The chemical problem at this site is how to cover a patch of aliphatic and aromatic side chains that has an acidic loop on one side and lysines on others. A binder has to bury the greasy part while getting along with those charged borders. The target was a bacterial HigA2-like helix-turn-helix domain-containing protein, and the binder was a helical minibinder of 69 residues.

Target sequence: MSEENTPIEFIKSSGNVFEDLDLEDAEELLIRAKLGYTVRQILESRHLKQQEIATLLKIKQPEVSNLMKGKYHLFSEGRLFGFLNKLEQKIIIQIAQHRTGEPLQDVTLEK

Starting binder: LTRIQRLRRLIRREQATLRIAAISIKMGTPEAYQYKFAVGILKDILRRLKRKLARALATGDDSANDDDQ

Predicted starting complex, target first:
């Protein structure tokens, strides 16, 4: 059984599309994608109208449209953290020594 | 390549990448959420390239150098 900082199953996925597409800041983009997708999944599960989402997250309807279309680059990580908090999600930040062969940043979603 | 030719080549490349992303989203792979986000970024890059091309065409600025090393 591996006792590494990240589940070996998650690391093995190697599913960083942004790196595959040779986009700048691919590790940061993956973090943002994971945070934004989580926000959208929770919002969709609550079956809210866009106006209700705007009120809940304290953002304007054009921003709700951008969020639900997956345009997460238009939202800072701090804003995405705030959305998660408004959706009653706890964020735990763990800082550890970087080891060779792993990304410098990662997000693990509780299963 | 001239500037206009290089811009057209880059635009075609980004359009091809968008088609790949669209197929991956349609197939519903586990990475689909990443491709959906990437599409937004690629569209922004493509829009910037198209504006550069339009400006180059309007000013007639088609220098015949190849400095994309």
């Amino acid at each position: 059984m591996s006792e590494e900082n990240t589940p070996i199953e998650f690391i093995k996925s190697s599913g960083n599309v942004f790196e595959d597409l040779d986009l700048e800041d691919a590790e940061e983009l993956l973090i943002r994608a994971k945070l934004g997708y989580t926000v959208r999944q929770i919002l969709e599960s609550r079956h809210l109208k866009q106006q209700e989402i705007a009120t809940l997250l304290k953002i304007k309807q054009p921003e709700v449209s951008n969020l639900m279309k997956g345009k997460y680059h238009l939202f800072s990580e701090g804003r995405l953290f705030g959305f998660l908090n408004k959706l009653e999600q706890k964020i735990i930040i763990q800082i550890a020594q970087h080891r060779t062969g792993e990304p410098l940043q990662d997000v693990t979603l509780e299963k | 390549l001239t500037r206009i030719q290089r811009l057209r080549r880059l635009i075609r490349r980004e359009q091809a990448t968008l088609r790949i992303a669209a197929i991956s989203i349609k197939m519903g792979t586990p990475e689909a959420y990443q491709y959906k986000f990437a599409v937004g970024i690629l569209k922004d890059i493509l829009r910037r390239l198209k504006r550069k091309l339009a400006r180059a065409l309007a000013t007639g600025d088609d220098s015949a150098n190849d400095d994309d090393q």

All structures and binding effects described here were computed, and none was measured at the bench. Each variant was built from, and compared with, the best design up to that point, called the incumbent.

## Variant 1: L42→H

Binder L42, on helix 2, only grazed target L21 and L23. Once L42→H was introduced, the predicted interaction weakened, and the starting design stayed the incumbent. The variant could not be placed reliably on the target, so it is only a guess that a polar ring was unwelcome beside those leucines.

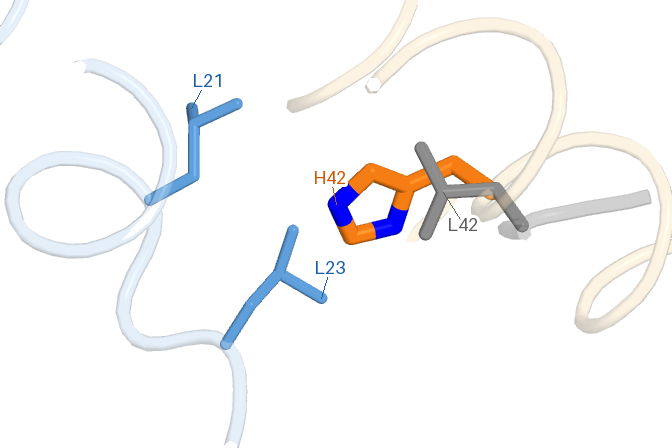
L42→H beside target L21 and L23, with the old side chain in gray, the new one in orange and target residues in blue. Here and below, any dashes link polar atoms that lie close in one sampled model; only those that persist from model to model count as bonds in the text.

## Variant 2: Y33→L

Binder Y33, on helix 2, lay against target A33, K34 and Y37. Under Y33→L, predicted affinity went up sharply, and this variant became the incumbent.

The leucine touched only target Y37, and the whole binder shifted. Binder R13 now reached target L21, binder K36 met target Y37, and binder F37 met target K34. Binder E31 and Q34 left target V17, and Q34 lost its hydrogen bond to the backbone of target G15. The smaller side chain probably let the helices settle into a better position overall.

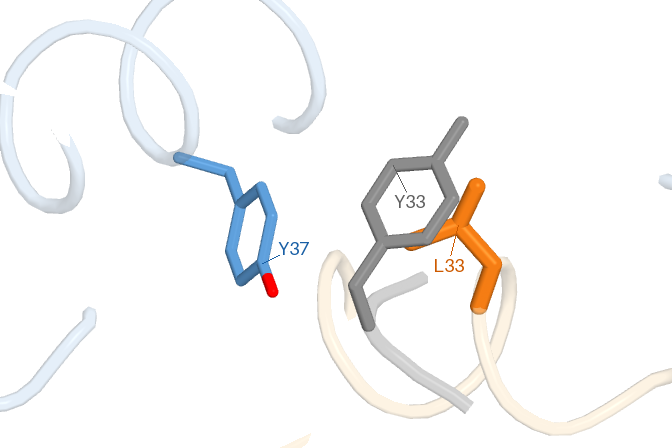
Y33→L beside target Y37, with the old binder laid onto the new pose.

## Variant 3: F37→W

Binder F37, one turn further along helix 2, rested on target A33, K34 and Y37. The affinity prediction for F37→W showed no real departure from the incumbent, so phenylalanine stayed. Tryptophan kept those partners and added target L30, while binder I41 lost touch with target L29. The gain and loss may have cancelled.

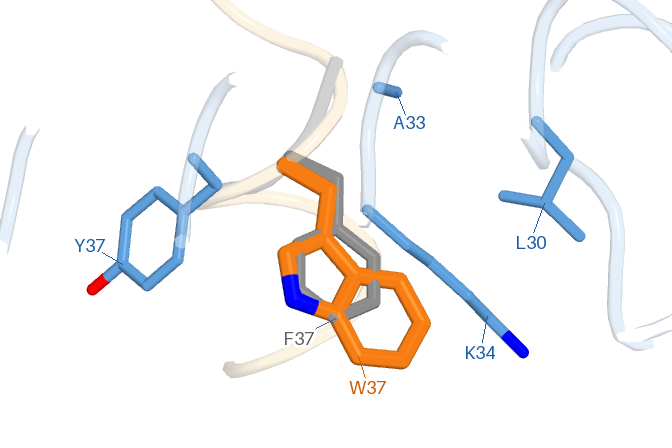
F37→W among target L30, A33, K34 and Y37.

## Variant 4: E14→Q

On helix 1, binder E14 made only glancing contact with target L21 and L23. With E14→Q in place, the modelled interaction persisted essentially unaltered, and the substitution was not kept. Glutamine sat just as loosely, which suggests that removing the charge alone did little here.

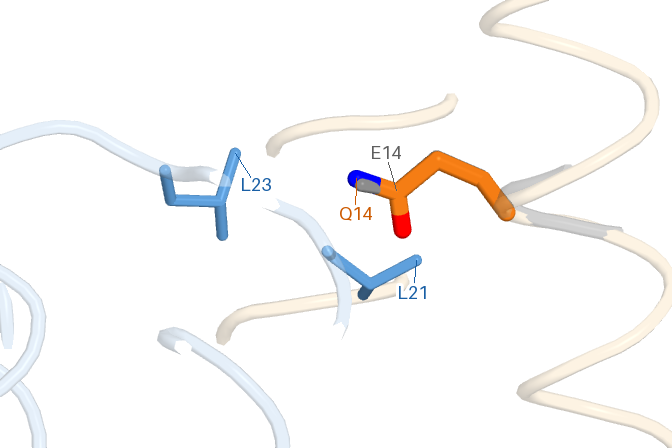
E14→Q near target L21 and L23.

## Variant 5: I41→M

Binder I41, on helix 2, nestled among target F18, L29, A33, Y72 and H73, with a backbone-to-backbone hydrogen bond to target G70. Under I41→M, computed affinity held steady, and the incumbent stood. Methionine preserved all of this and also reached target K71. A flexible hydrophobic chain of similar volume apparently did the same job.

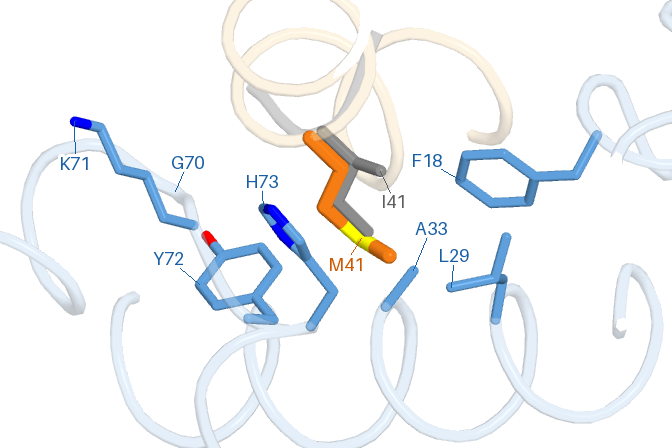
I41→M with target F18, L29, A33 and G70 through H73.

## Variant 6: I41→Y

The same binder isoleucine, enclosed by target F18, L29, A33, Y72 and H73, was next exchanged for tyrosine. The prediction was a steep decline in affinity from the incumbent, which kept I41.

Tyrosine reached target L23 but gave up target A33, Y72 and the G70 hydrogen bond. The binder shifted: its Q34 returned to target V17, its R13 lost target L21 and a salt bridge to target D22, and its L42 left target F18. The rigid ring was probably too large for the space, displacing contacts on both helices.

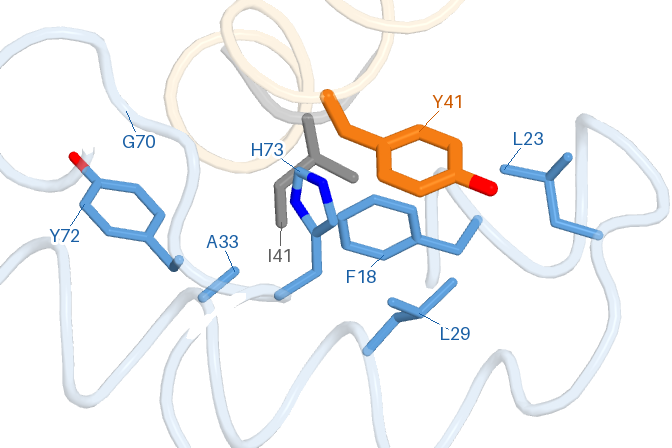
I41→Y with target F18, L23, L29, A33, G70, Y72 and H73.

## Variant 7: F37→R

Here arginine replaced the binder phenylalanine that lay across target A33, K34 and Y37. Once F37→R was introduced, the predicted interaction strengthened, making Y33→L + F37→R the incumbent.

Arginine touched the same residues, as its long hydrocarbon stem allows. However, it also put a positive charge near target K34, and binder I41 lost target L29, so the contacts do not explain the gain.

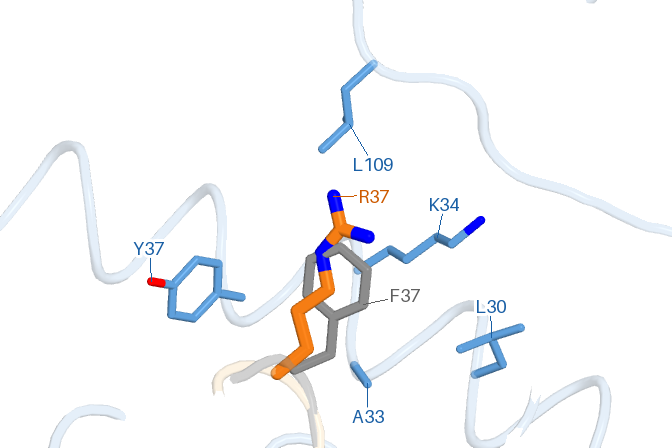
F37→R among target L30, A33, K34, Y37 and L109.

## Variant 8: R47→A

Binder R47, on helix 2, held its positive charge close to target K71. Under R47→A, expected affinity stayed level, and arginine was retained. Alanine made no lasting contact with the target. Any repulsion it relieved was presumably small, as is common for charges screened by water.

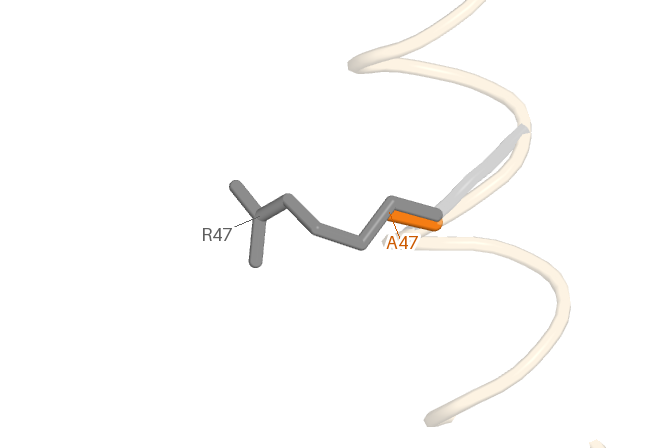
R47→A, with no target residue close enough to be drawn.

## Variant 9: R13→K

Binder R13, on helix 1, formed a salt bridge with target D22, leaned on target L21 and hydrogen-bonded to the backbone of target D20. Predicted affinity for R13→K was on a par with the incumbent, which stayed. Lysine kept only the salt bridge, hinting that the charge pair mattered more than arginine's extra contacts, although no uncharged residue was tried here.

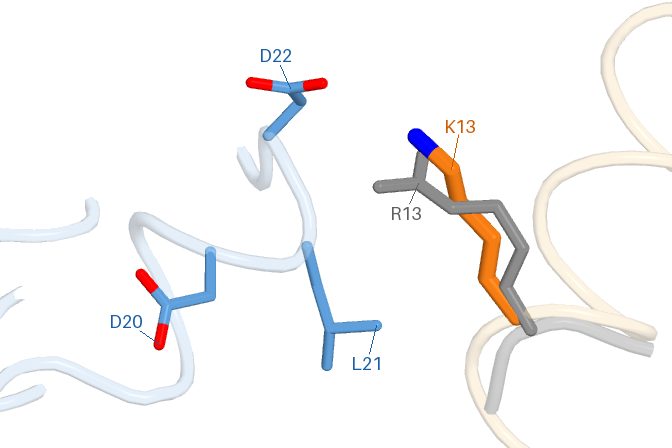
R13→K beside target D20, L21 and D22.

## Variant 10: R37→E

Binder R37 lay along target A33, K34 and Y37, close to the lysine's like charge, and glutamate reversed its sign. With R37→E, the modelled interaction weakened greatly, and the variant was dropped.

No dependable bound arrangement emerged, so there were no new contacts to inspect. Simple charge pairing with target K34 would have favored glutamate, which shows how poor a guide a single neighboring charge can be.

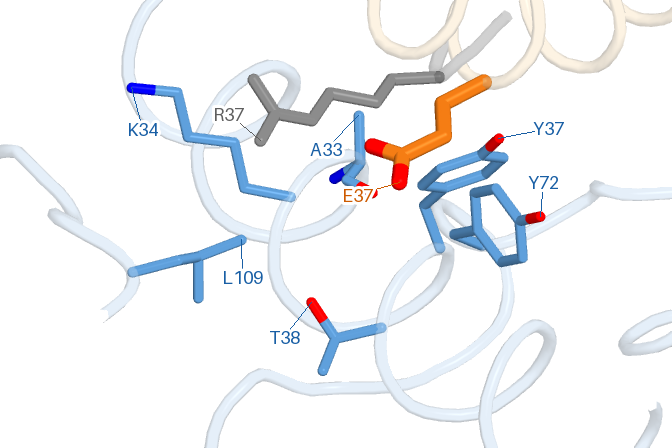
R37→E laid onto the earlier design's pose, with target A33, K34, Y37, T38, Y72 and L109.

## Variant 11: I23→K

Binder I23, on helix 1, had no persistent partner on the target. Under I23→K, predicted affinity held steady, and the substitution was left out. Lysine found no partner either, although binder I45 picked up target L23. The position probably tolerated a charge because it lay outside the interface.

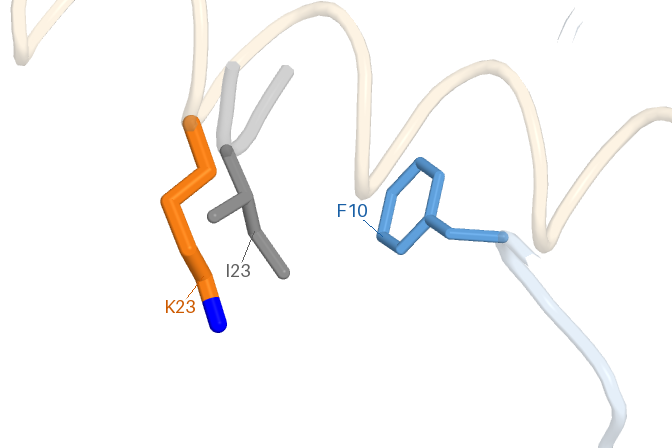
I23→K shown with target F10.

## Variant 12: T17→W

Binder T17, on helix 1, sat against target L21. The affinity forecast for T17→W was a decline from the incumbent, so threonine remained.

Tryptophan spread over target V17, D20 and L21, and binder R13 gained a hydrogen bond to the backbone of target L21. Those additions do not account for a loss. Crowding, or shielding target D20 from water, are possible costs.

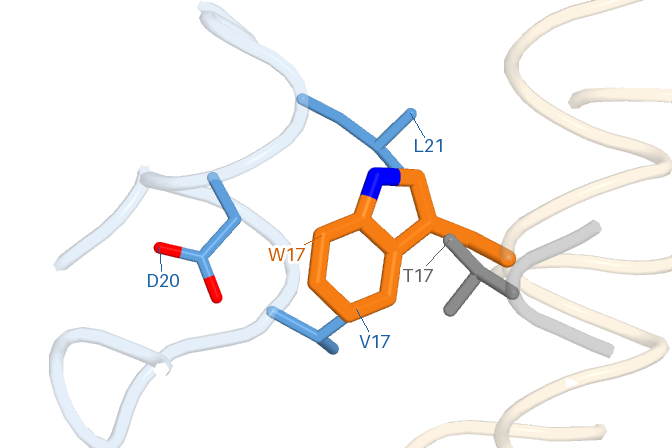
T17→W against target V17, D20 and L21.

## Variant 13: E14→I

Binder E14, still just brushing target L21 and L23, was replaced with isoleucine. Once E14→I was introduced, the computed interaction strengthened, and the incumbent became Y33→L + F37→R + E14→I.

Isoleucine made proper contact with target L21. Nearby, binder L10 settled against target L23, and binder R13 added a hydrogen bond to the backbone of target L21. Since glutamine had changed little in an earlier incumbent, the benefit likely came from hydrophobic fit more than from losing the charge.

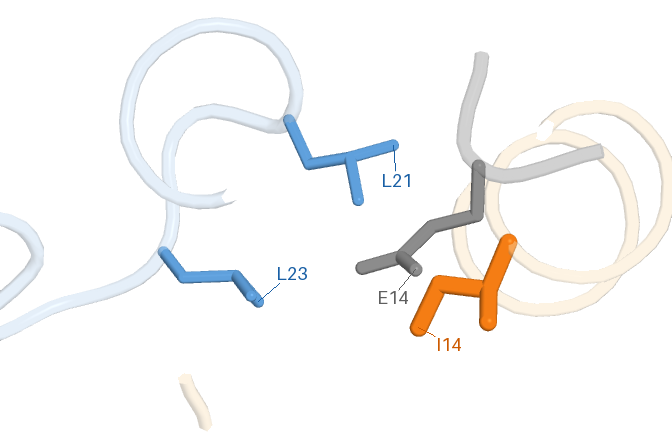
E14→I beside target L21 and L23.

## Variant 14: I14→W

The newly installed binder I14, resting on target L21, was enlarged to tryptophan. Under I14→W, predicted affinity went down, and isoleucine stayed.

The indole touched target L21 and L23, while binder Y35 gained target V17 and binder I45 gained target L23. But the binder L10 contact and R13 hydrogen bond that had arrived with isoleucine both disappeared. The bulky ring may have propped helix 1 away from the target.

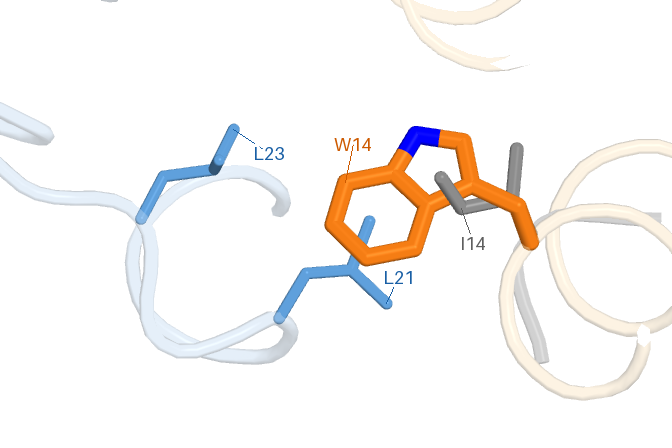
I14→W near target L21 and L23, with the old binder laid onto the new pose.

## Variant 15: I41→S

In this incumbent, binder I41 touched target F18, A33, Y72 and H73 and kept its backbone bond to target G70. The prediction for I41→S showed no clear change in affinity, and serine was not adopted.

Serine lost target A33 and Y72, retained the rest, and added hydrogen bonds to both the backbone and the side chain of target H73. These polar contacts plausibly made up for the smaller buried surface.

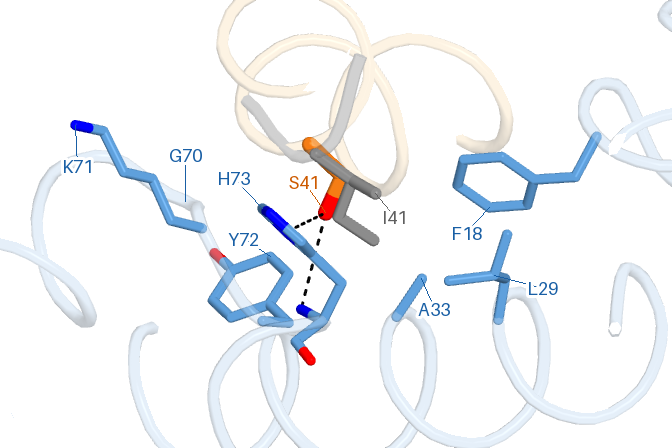
I41→S with target F18, L29, A33 and G70 through H73.

## Variant 16: A38→I

Binder A38, on helix 2, pressed against target F18. After A38→I, the predicted interaction remained much as it was, so alanine stayed. Isoleucine held target F18 and added target V17, but binder R13 lost its hydrogen bond to the backbone of target L21, perhaps an even trade.

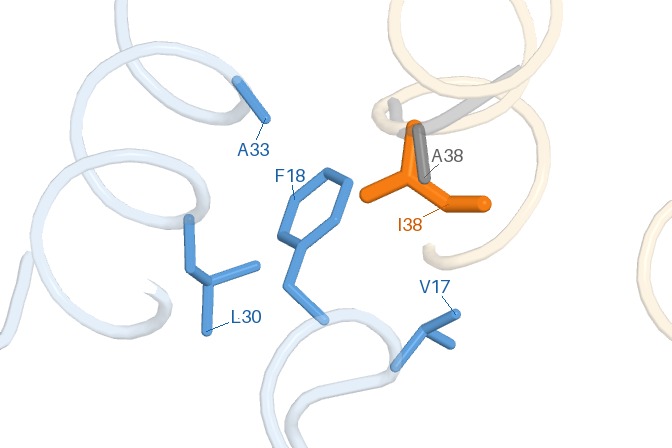
A38→I among target V17, F18, L30 and A33.

## Variant 17: D44→S

Binder D44, on helix 2, lay against target K71 and H73, forming a salt bridge with the first and a hydrogen bond with the second. Under D44→S, modelled affinity hardly moved, and aspartate was kept. Serine still touched target K71 and hydrogen-bonded to target H73, so the salt bridge seemed to contribute little on balance.

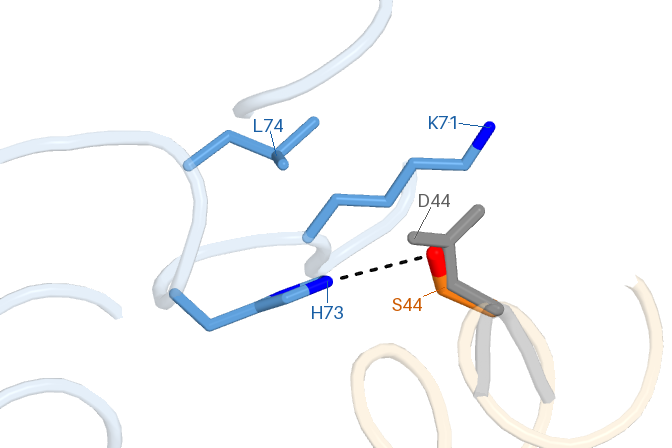
D44→S beside target K71, H73 and L74.

## Variant 18: R37→D

Binder R37, spanning target A33, K34 and Y37, was swapped for the short, acidic aspartate. Predicted affinity declined from the incumbent, which kept its arginine.

Aspartate touched target A33 and Y37 but neither touched nor paired with target K34, and binder L33 lost target Y37. Reduced coverage may have contributed, but the longer glutamate had also fared badly. A reading that fits both is that a carboxylate is costly to bury on this largely nonpolar surface, which aromatic rings and arginine's stem can cover.

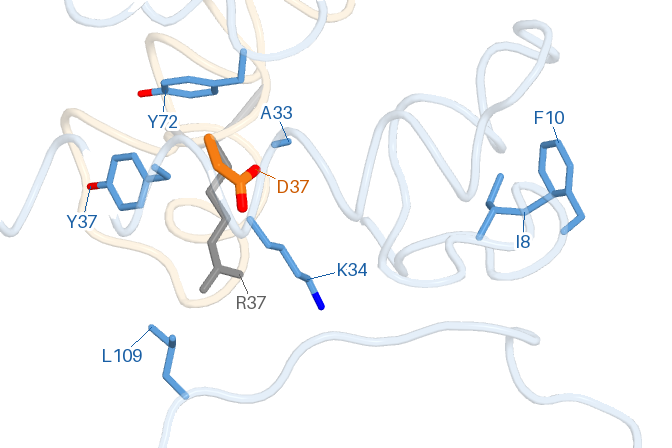
R37→D with target I8, F10, A33, K34, Y37, Y72 and L109.

## The best design and what the target wants

The best design of the series carried Y33→L + F37→R + E14→I. It was predicted to bind far better than the start, and its interface was modelled with confidence.

Final binder: LTRIQRLRRLIRRIQATLRIAAISIKMGTPEALQYKRAVGILKDILRRLKRKLARALATGDDSANDDDQ

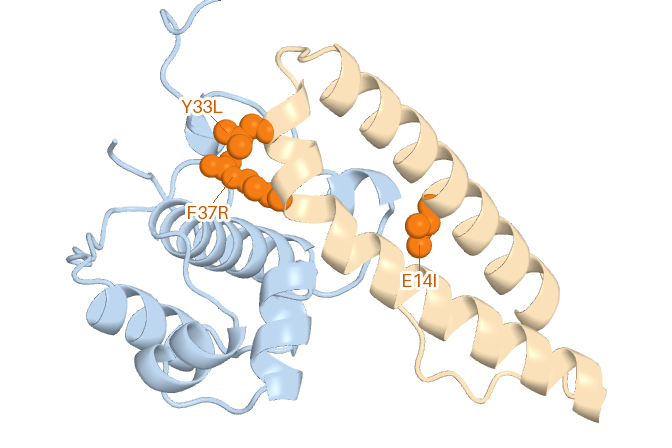
The whole final complex, with the target in pale blue, the binder in pale orange and side chains that differ from the start as orange spheres.

On binder helix 1, the predictions favor modestly sized side chains against target L21 and L23: leucine at 10, the hydrophobic isoleucine at 14 and threonine at 17. Beside them, either arginine or lysine at binder position 13 can pair with target D22.

On helix 2, they favor leucine over tyrosine at binder position 33, which shares target Y37 with binder K36, and arginine over an aromatic ring at binder position 37. Binder A38, I41 and L42 cover target F18. Binder position 41 accepts a medium hydrophobic chain or a hydrogen-bonding serine, position 38 takes alanine or isoleucine, and position 44 can hydrogen-bond to target H73 with aspartate or serine. Binder positions 23 and 47 appear indifferent to the changes tried.

The predictions argue against giving the binder an acid at 37, tyrosine at 41, histidine at 42 or tryptophan at 14 or 17. Overall, they favor side chains that let both helices sit well together, since a large ring could add local contacts and still lower predicted affinity.